Biochemist: The target is a bacterial dinitrogenase iron-molybdenum cofactor biosynthesis domain-containing protein, with this sequence: MKIAVPFWNGHVATVFEAADEMVVIENLPEGDRVQRMEFLKGSSPLDRAVHLKDLGIDVLICGALSRSAAHRVEAAGIRLIPFVRGPVEEVIDAFREDRLDGERYFLPGCRAMAQNQGKLCRRRRNPLEGSDS

The starting design, a 70-residue minibinder, is: PSEIERLMAQLIGERGEELTIQYRNSQVQKRKIEEHGEGLEPEDKKFLLRRLEANLEWLESEIREEAASQ

A model of the two together, with the target as the first chain:
């Protein structure tokens, strides 16, 4: 499984469409991992999604992105985890441990939107589905 | 230098460092979208700029609070 994280200065890049670089992480069968830096090519959301697909990316963890970019990435068969912030290493660790879910990992006010993966209407339509309290 | 730039320069500790990086990240990305966003549909570009502006606004509030607490 290959994970891509667009980044800037060690943090998840705030906007996917403007990022120049990404960290690519490949988990090996024995729990080892390989991590490398790649340039994120393409001037359009479609071109970027094609580039990610060509690299064999299975999961994209990124900051903000447009609805068009989200659709292109998902249409390429890539799992999208959007609107994330923070140090790349902390974010990757949280994802691998299935704990990338706290408010601190998301851009301010974006956690619910991110967890619905571009289903913004669901957030507006499901105000009572949160906690029982 | 703006007031926010001066306040960021005064921040210390892990929280201050994080706020500074997040602010610069948003600032750089906003500039790139403004200058090199020709591959984006106009409505997508507008959405991204509004998101960046909202994030910067929130960060400015956090920076002011952090600077005041020092």
């Amino acid at each position: 499984m290959k994970i891509a994280v667009p980044f800037w200065n060690g943090h998840v890049a705030t906007v996917f469409e403007a990022a120049d670089e990404m960290v690519v992480i490949e988990n090996l069968p024995e729990g080892d991992r390989v991590q490398r830096m790649e340039f994120l090519k393409g001037s359009s959301p479609l071109d970027r999604a094609v580039h990610l697909k060509d690299l064999g990316i299975d999961v994209l963890i990124c900051g903000a992105l447009s609805r068009s970019a989200a659709h292109r990435v998902e249409a390429a068969g890539i799992r999208l985890i959007p609107f994330v912030r923070g140090p790349v290493e902390e974010v990757i660790d949280a994802f691998r441990e299935d704990r990338l879910d706290g408010e601190r990992y998301f851009l301010p006010g974006c956690r619910a939107m991110a967890q619905n993966q571009g289903k913004l209407c669901r957030r507006r339509r499901n105000p009572l589905e949160g906690s029982d309290s | 230098p703006s007031e926010i730039e001066r306040l960021m320069a005064q921040l210390i500790g892990e929280r201050g460092e994080e706020l500074t990086i997040q602010y610069r990240n948003s600032q750089v990305q906003k500039r790139k979208i403004e200058e090199h966003g020709e591959g984006l549909e106009p409505e997508d570009k507008k959405f991204l700029l509004r998101r960046l502006e909202a994030n910067l606004e929130w960060l400015e509030s956090e920076i002011r609070e952090e600077a005041a607490s020092q």

Where does it sit?

Structural biologist: Binder helix 2 lies along the target's Trp8 and its stretch from His11 to Asp20. Helix 3 meets target Val15, Leu65, Ser66 and Pro108. All structures and binding changes here come from calculation, not experiment. Each round is compared with the parent sequence, the best design so far.

Biochemist: What does N55R do?

Structural biologist: Asn55, in helix 3, only grazes target Thr14, Leu107 and Pro108. The variant is predicted to bind worse. Arginine rests on Leu107 but brings its positive charge near target Arg85, and that repulsion probably explains the loss.

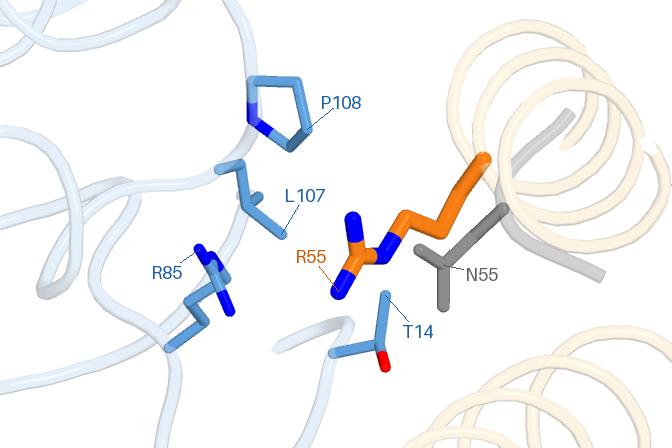
N55R near target Thr14, Arg85, Leu107 and Pro108, with the old side chain gray, the new one orange and target residues blue. Throughout, dashed lines are the polar contacts of just the one model drawn; the description keeps to bonds found in a majority of the models.

Biochemist: And L40S, in the loop between those helices?

Structural biologist: Leu40 packs against target Glu17 and Pro45. The calculation disfavors the substitution. Serine keeps no lasting contact, and new contacts elsewhere apparently cannot replace leucine's nonpolar surface.

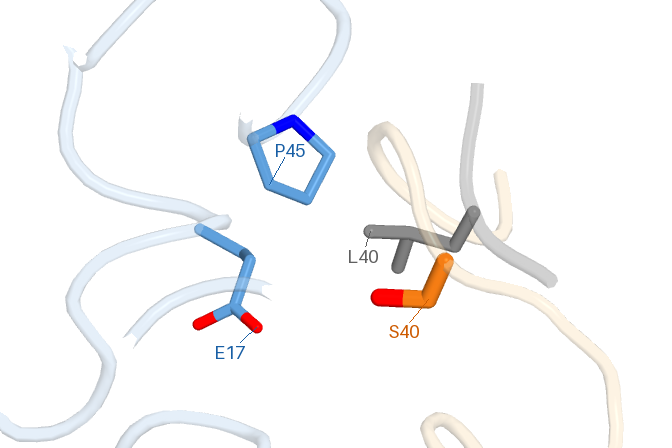
L40S with target Glu17 and Pro45.

Biochemist: What about N25R?

Structural biologist: Asn25, in helix 2, lies against target Trp8 and Ala13 and hydrogen-bonds to the backbone of Val12 and Thr14. Predicted binding is far worse. Arginine keeps the Val12 bond and bonds to Thr14, but loses the Thr14 backbone and Ala13. A short amide seems to fit this backbone more exactly.

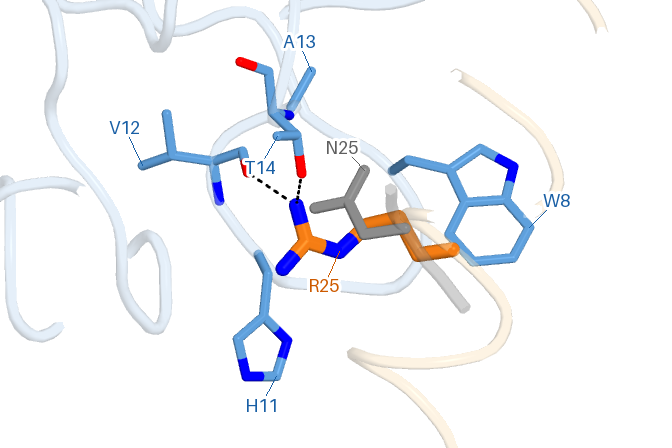
N25R with target Trp8 and His11 through Thr14.

Biochemist: Suppose I21W, N25Y and K32Y come together.

Structural biologist: Besides Asn25, that replaces Ile21, which touches target His11, and Lys32, which touches target Ala18 and forms a salt bridge with Asp20. The combination is strongly disfavored, and the calculation finds no reliable placement for the binder. Losing Asn25 is a plausible cause, but the substitutions cannot be separated.

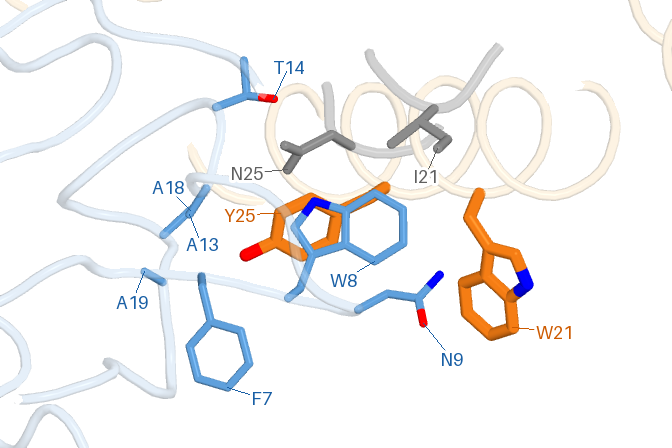
N25Y and I21W near target Trp8, Ala13 and Thr14.

Biochemist: How does L48F fare?

Structural biologist: Leu48, in helix 3, nestles against target Val15, Glu17 and Leu65. Phenylalanine is predicted to bind much worse. It adds target Ala64 and Ser66, but binder Asp44 loses its hydrogen bond to target Ser68, and binder Phe47 leaves Ser66. The ring may be prying the helix out of position.

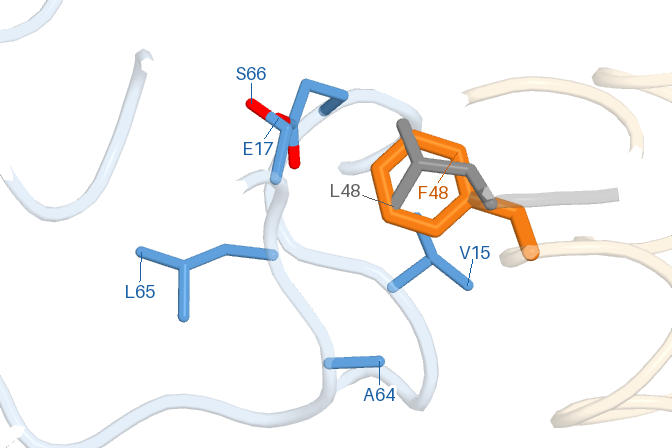
L48F with target Val15, Glu17, Ala64, Leu65 and Ser66.

Biochemist: What happens with S26T, K32L and L52E?

Structural biologist: Ser26 touches target Thr14, Lys32 pairs with target Asp20, and Leu52 covers target Thr14 and Val15. The calculation heavily disfavors the set, and the binder's placement becomes uncertain. Burying a carboxylate in place of Leu52 could be costly, though no single substitution can be blamed.

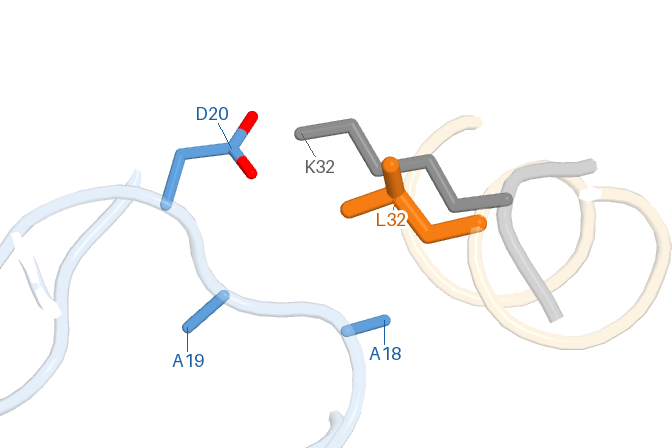
K32L near target Ala18, Ala19 and Asp20, with the variant laid onto the earlier design's pose.

Biochemist: And Q29V?

Structural biologist: Gln29, in helix 2, packs against target Ala13, Thr14 and Ala18. The variant is predicted to bind far worse. Valine touches Val15 and Ala18 instead. A branched, nonpolar side chain may sit badly beside the polar backbone here, and valine also tends to weaken helices.

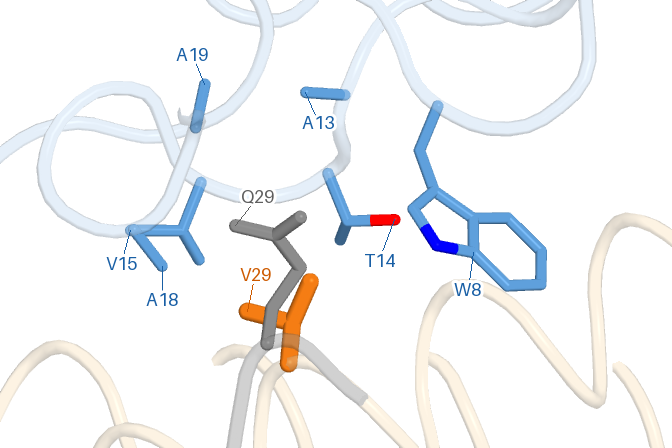
Q29V with target Ala13, Thr14, Val15 and Ala18.

Biochemist: What does Q22D do?

Structural biologist: Gln22, in helix 2, just brushes target His11 and Arg85. The calculation favors aspartate, so this becomes the parent sequence. Asp22 forms a salt bridge with Arg85, and binder Glu18, one turn away, now does too. Complementing that positive charge is the likely benefit.

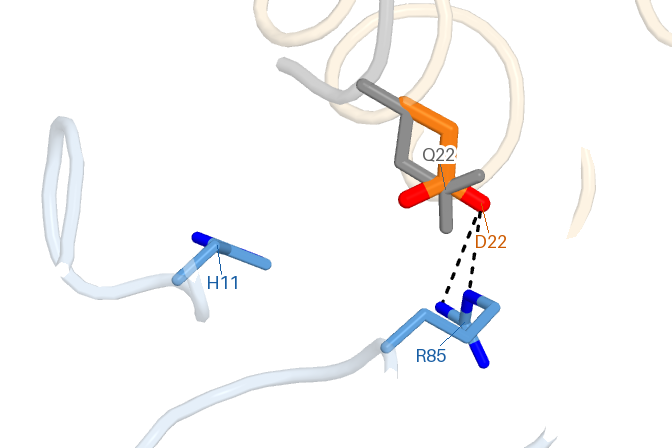
Q22D with target His11 and Arg85.

Biochemist: Then what about E18Y?

Structural biologist: Glu18 lies against target Arg85 in that salt bridge. Tyrosine is predicted to bind worse. Its ring finds target His11, Gly86 and Pro87, but the added packing seems worth less than the charge pair.

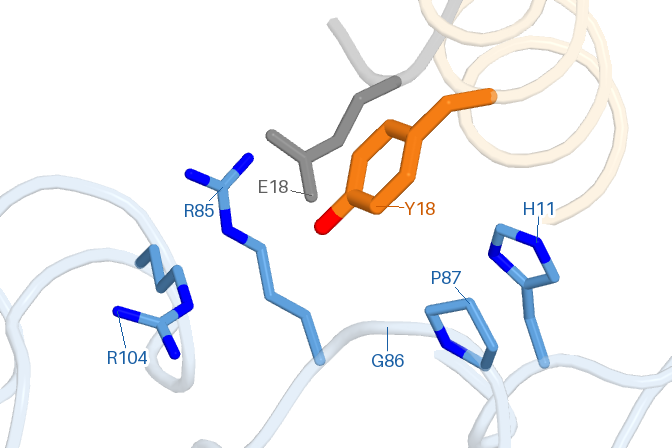
E18Y with target His11, Arg85, Gly86 and Pro87.

Biochemist: How about S26A?

Structural biologist: In the current parent sequence, Ser26 hydrogen-bonds to target Thr14. Alanine is predicted to bind better and is carried forward. It packs on Thr14 and bonds to it through its own backbone, while binder Glu18 gains a salt bridge with target Arg104. The hydroxyl looks dispensable, and a small, helix-favoring residue may seat more snugly.

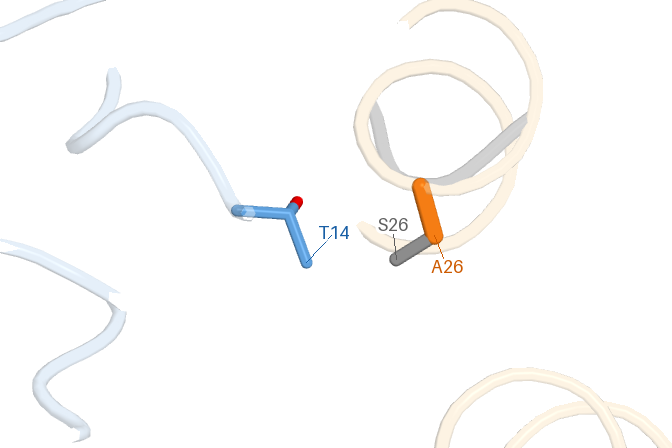
S26A with target Thr14.

Biochemist: What does reversing a charge with E65K do?

Structural biologist: Binder Glu65, late in helix 3, has no persistent target contact. Predicted binding is essentially unchanged, and the parent sequence stays. Lysine makes no lasting contact either, so the charge is probably too distant to matter.

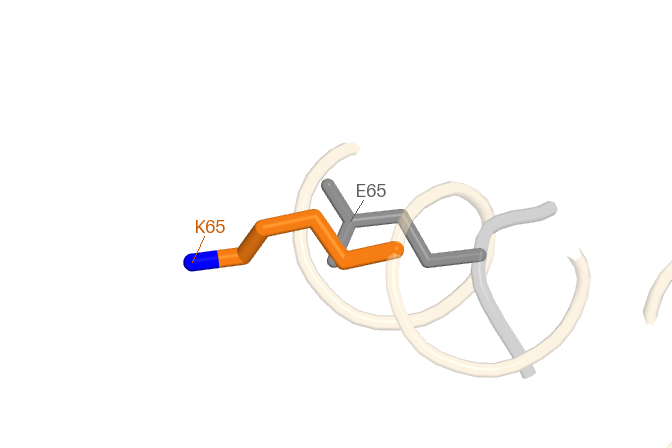
E65K, with no target residue close enough to be drawn.

Biochemist: What about Q29S, K32Y and R51F together?

Structural biologist: Gln29 now touches target Thr14, Val15 and Ala18, and Lys32 still pairs with target Asp20. Arg51, in helix 3, lies on target Phe83, Leu107 and Gly109 and bonds to the backbone of Leu107 and Pro108. The set is favored by the calculation and becomes the parent sequence.

Ser29 hydrogen-bonds to the backbone of target Val15, which a valine side chain cannot do. Tyr32 packs on target Ala18 and Lys41 and bonds to Arg48 and the Gly42 backbone. Phe51 fills a largely nonpolar patch of target Ala64, Phe83, Leu107, Gly109, Cys110, Met113 and Leu120. Binder Asn55 also shifts its hydrogen bond from the backbone of target Pro108 to that of Gly109. Any of these could contribute, so the credit belongs to the set.

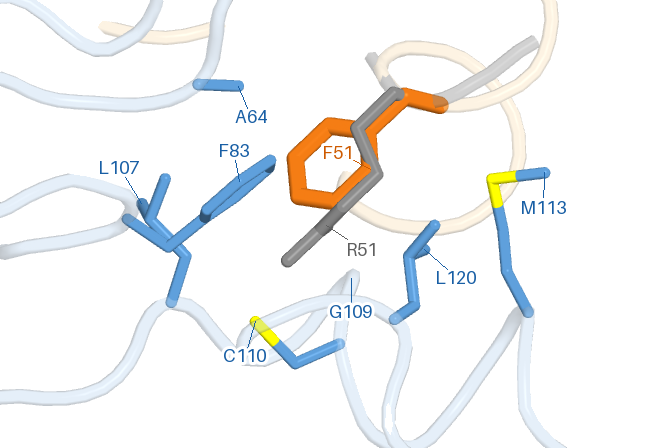
R51F with target Ala64, Phe83, Leu107, Cys110, Met113 and Leu120.

Biochemist: And next door, R50E?

Structural biologist: Arg50 only skims target Met113. The calculation neither favors nor disfavors glutamate, so it is not kept. It makes the same glancing contact, suggesting that charge matters little here.

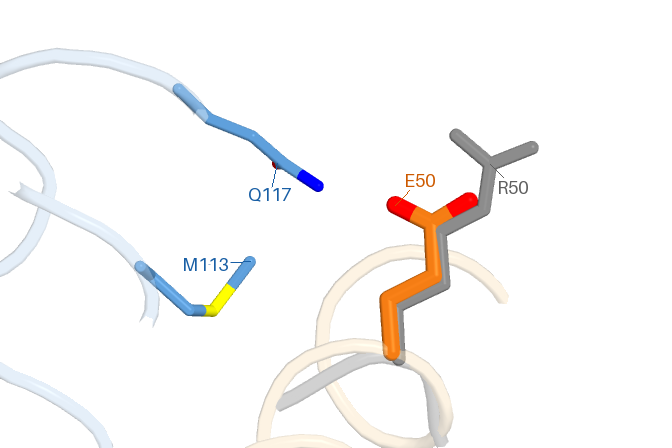
R50E with target Met113 and Gln117.

Biochemist: What if that position is neutral, with R50Q?

Structural biologist: Again the substitution removes arginine's faint touch on target Met113. It is predicted to bind about as well, and Arg50 stays. Glutamine hardly reaches Met113 either, so this position appears peripheral.

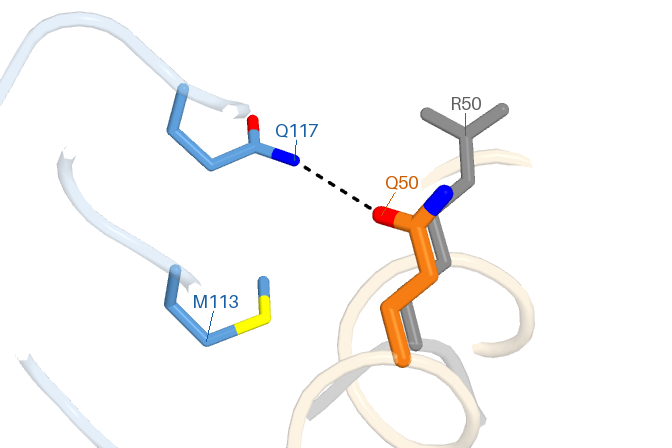
R50Q with target Met113 and Gln117.

Biochemist: How do D22R, Y32K and N55D fare together?

Structural biologist: Asp22 pairs with target Arg85, Tyr32 bonds to target Gly42 and Arg48, and Asn55 holds target Pro108 and Gly109. This variant is predicted to bind worse. Arg22 puts like charge beside Arg85. Lys32 regains target Asp20 but gives up the tyrosine's hydrogen bonds, and Asp55 loses Gly109. Binder Ser29 also loses its bond to target Val15. The repulsion fits the earlier rounds, but its share of the loss is unknown.

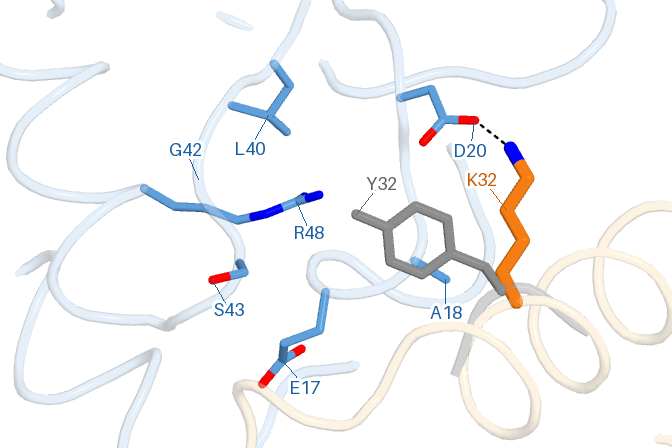
Y32K with target Ala18, Asp20, Gly42 and Arg48.

Biochemist: What does F51I do?

Structural biologist: Phe51 spans the nonpolar patch around target Phe83, Leu107 and Met113. Predicted binding is about the same, and phenylalanine stays. Isoleucine touches only target Cys110 and Met113, and binder Asn55 trades target Pro108 and Gly109 for Leu107. Binder Phe47 and Leu52 pick up contacts that may compensate. The aromatic ring does not seem essential.

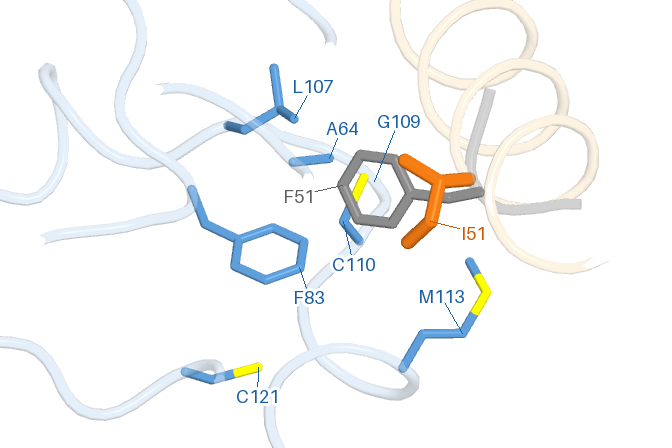
F51I with target Phe83, Leu107, Cys110 and Met113.

Biochemist: And W58Y?

Structural biologist: Trp58, in helix 3, rests on target Pro108. The calculation has no clear preference, so the parent sequence stands. Tyrosine rests there too, and either ring presumably offers the flat face that proline packs well against.

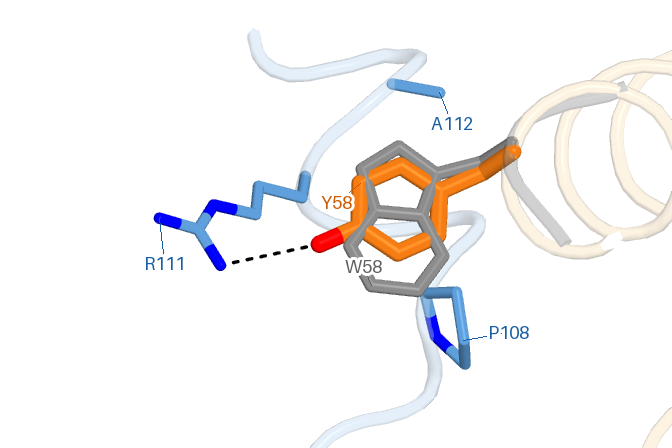
W58Y with target Pro108, Arg111 and Ala112.

Biochemist: What about R24A?

Structural biologist: Arg24, in helix 2, leans on target Trp8. Alanine is predicted to bind much as before and is not adopted. It still touches Trp8, although binder Asn25 loses target Ala13. Arginine's length and charge apparently add little.

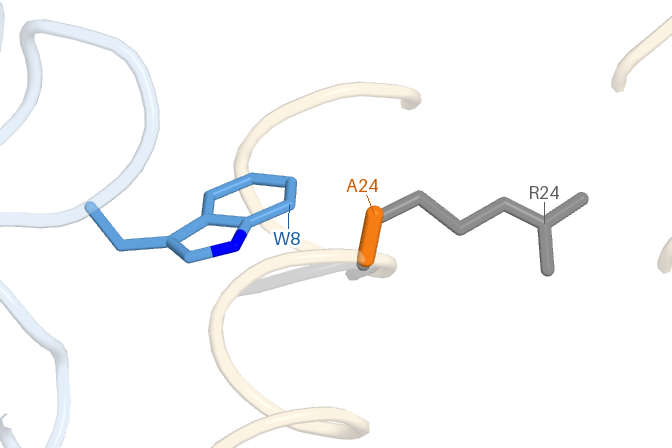
R24A with target Trp8.

Biochemist: How does N25H fare?

Structural biologist: Asn25 still packs on target Trp8 and Ala13 and hydrogen-bonds to Val12 and Thr14. Histidine is strongly disfavored by the calculation. It touches Trp8 and target His11 but makes none of those bonds, and binder Ala26 and Ser29 lose theirs to target Thr14 and Val15. As with arginine, a larger side chain seems unable to reproduce the amide's fit.

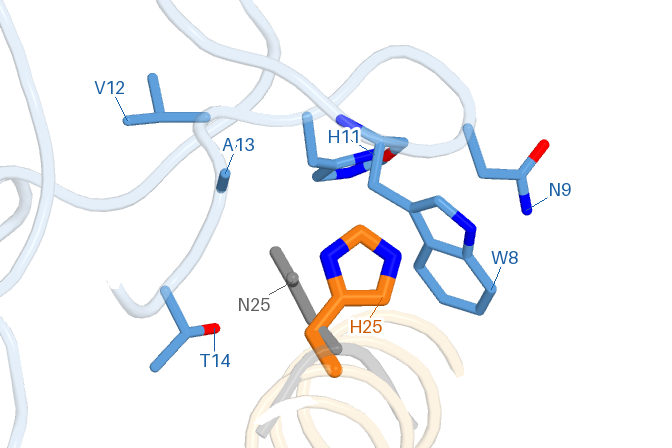
N25H with target Trp8 and His11 through Thr14.

Biochemist: Which design comes out best overall?

Structural biologist: The one carrying Q22D, S26A, Q29S, K32Y and R51F. It is predicted to bind far better than the start, with a confidently modelled interface. Its sequence is: PSEIERLMAQLIGERGEELTIDYRNAQVSKRYIEEHGEGLEPEDKKFLLRFLEANLEWLESEIREEAASQ

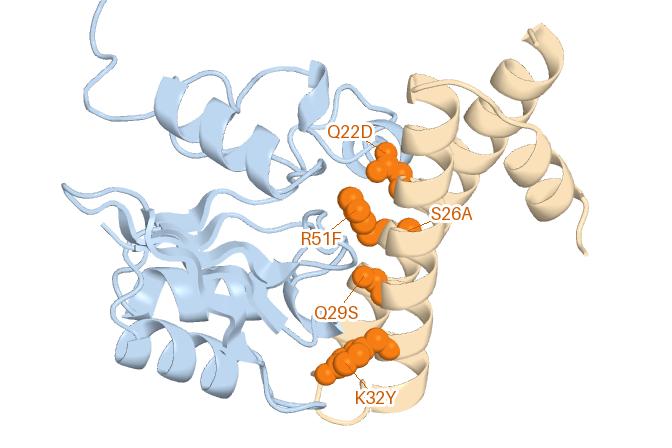
The final complex, with the target pale blue, the binder pale orange and side chains that differ from the start as orange spheres.

Biochemist: So what does this target want from a binder?

Structural biologist: On binder helix 2, the predictions favor asparagine at 25, bonded to the backbone of target Val12 and Thr14, with a small alanine at 26. They favor acidic residues at 18 and 22, facing target Arg85. Serine at 29 and tyrosine at 32 add hydrogen bonds, though they are favored only as a set with Phe51.

Along the loop and helix 3, they favor leucine at 40 against target Pro45 and at 48 against target Val15 and Leu65. Position 51 takes phenylalanine or isoleucine by target Met113, and 58 takes tryptophan or tyrosine on target Pro108. Binder positions 24, 50 and 65 tolerate the changes tried.

The predictions argue against larger residues at 25, valine at 29, serine at 40, an aromatic ring at 48, and losing negative charge or adding positive charge near target Arg85.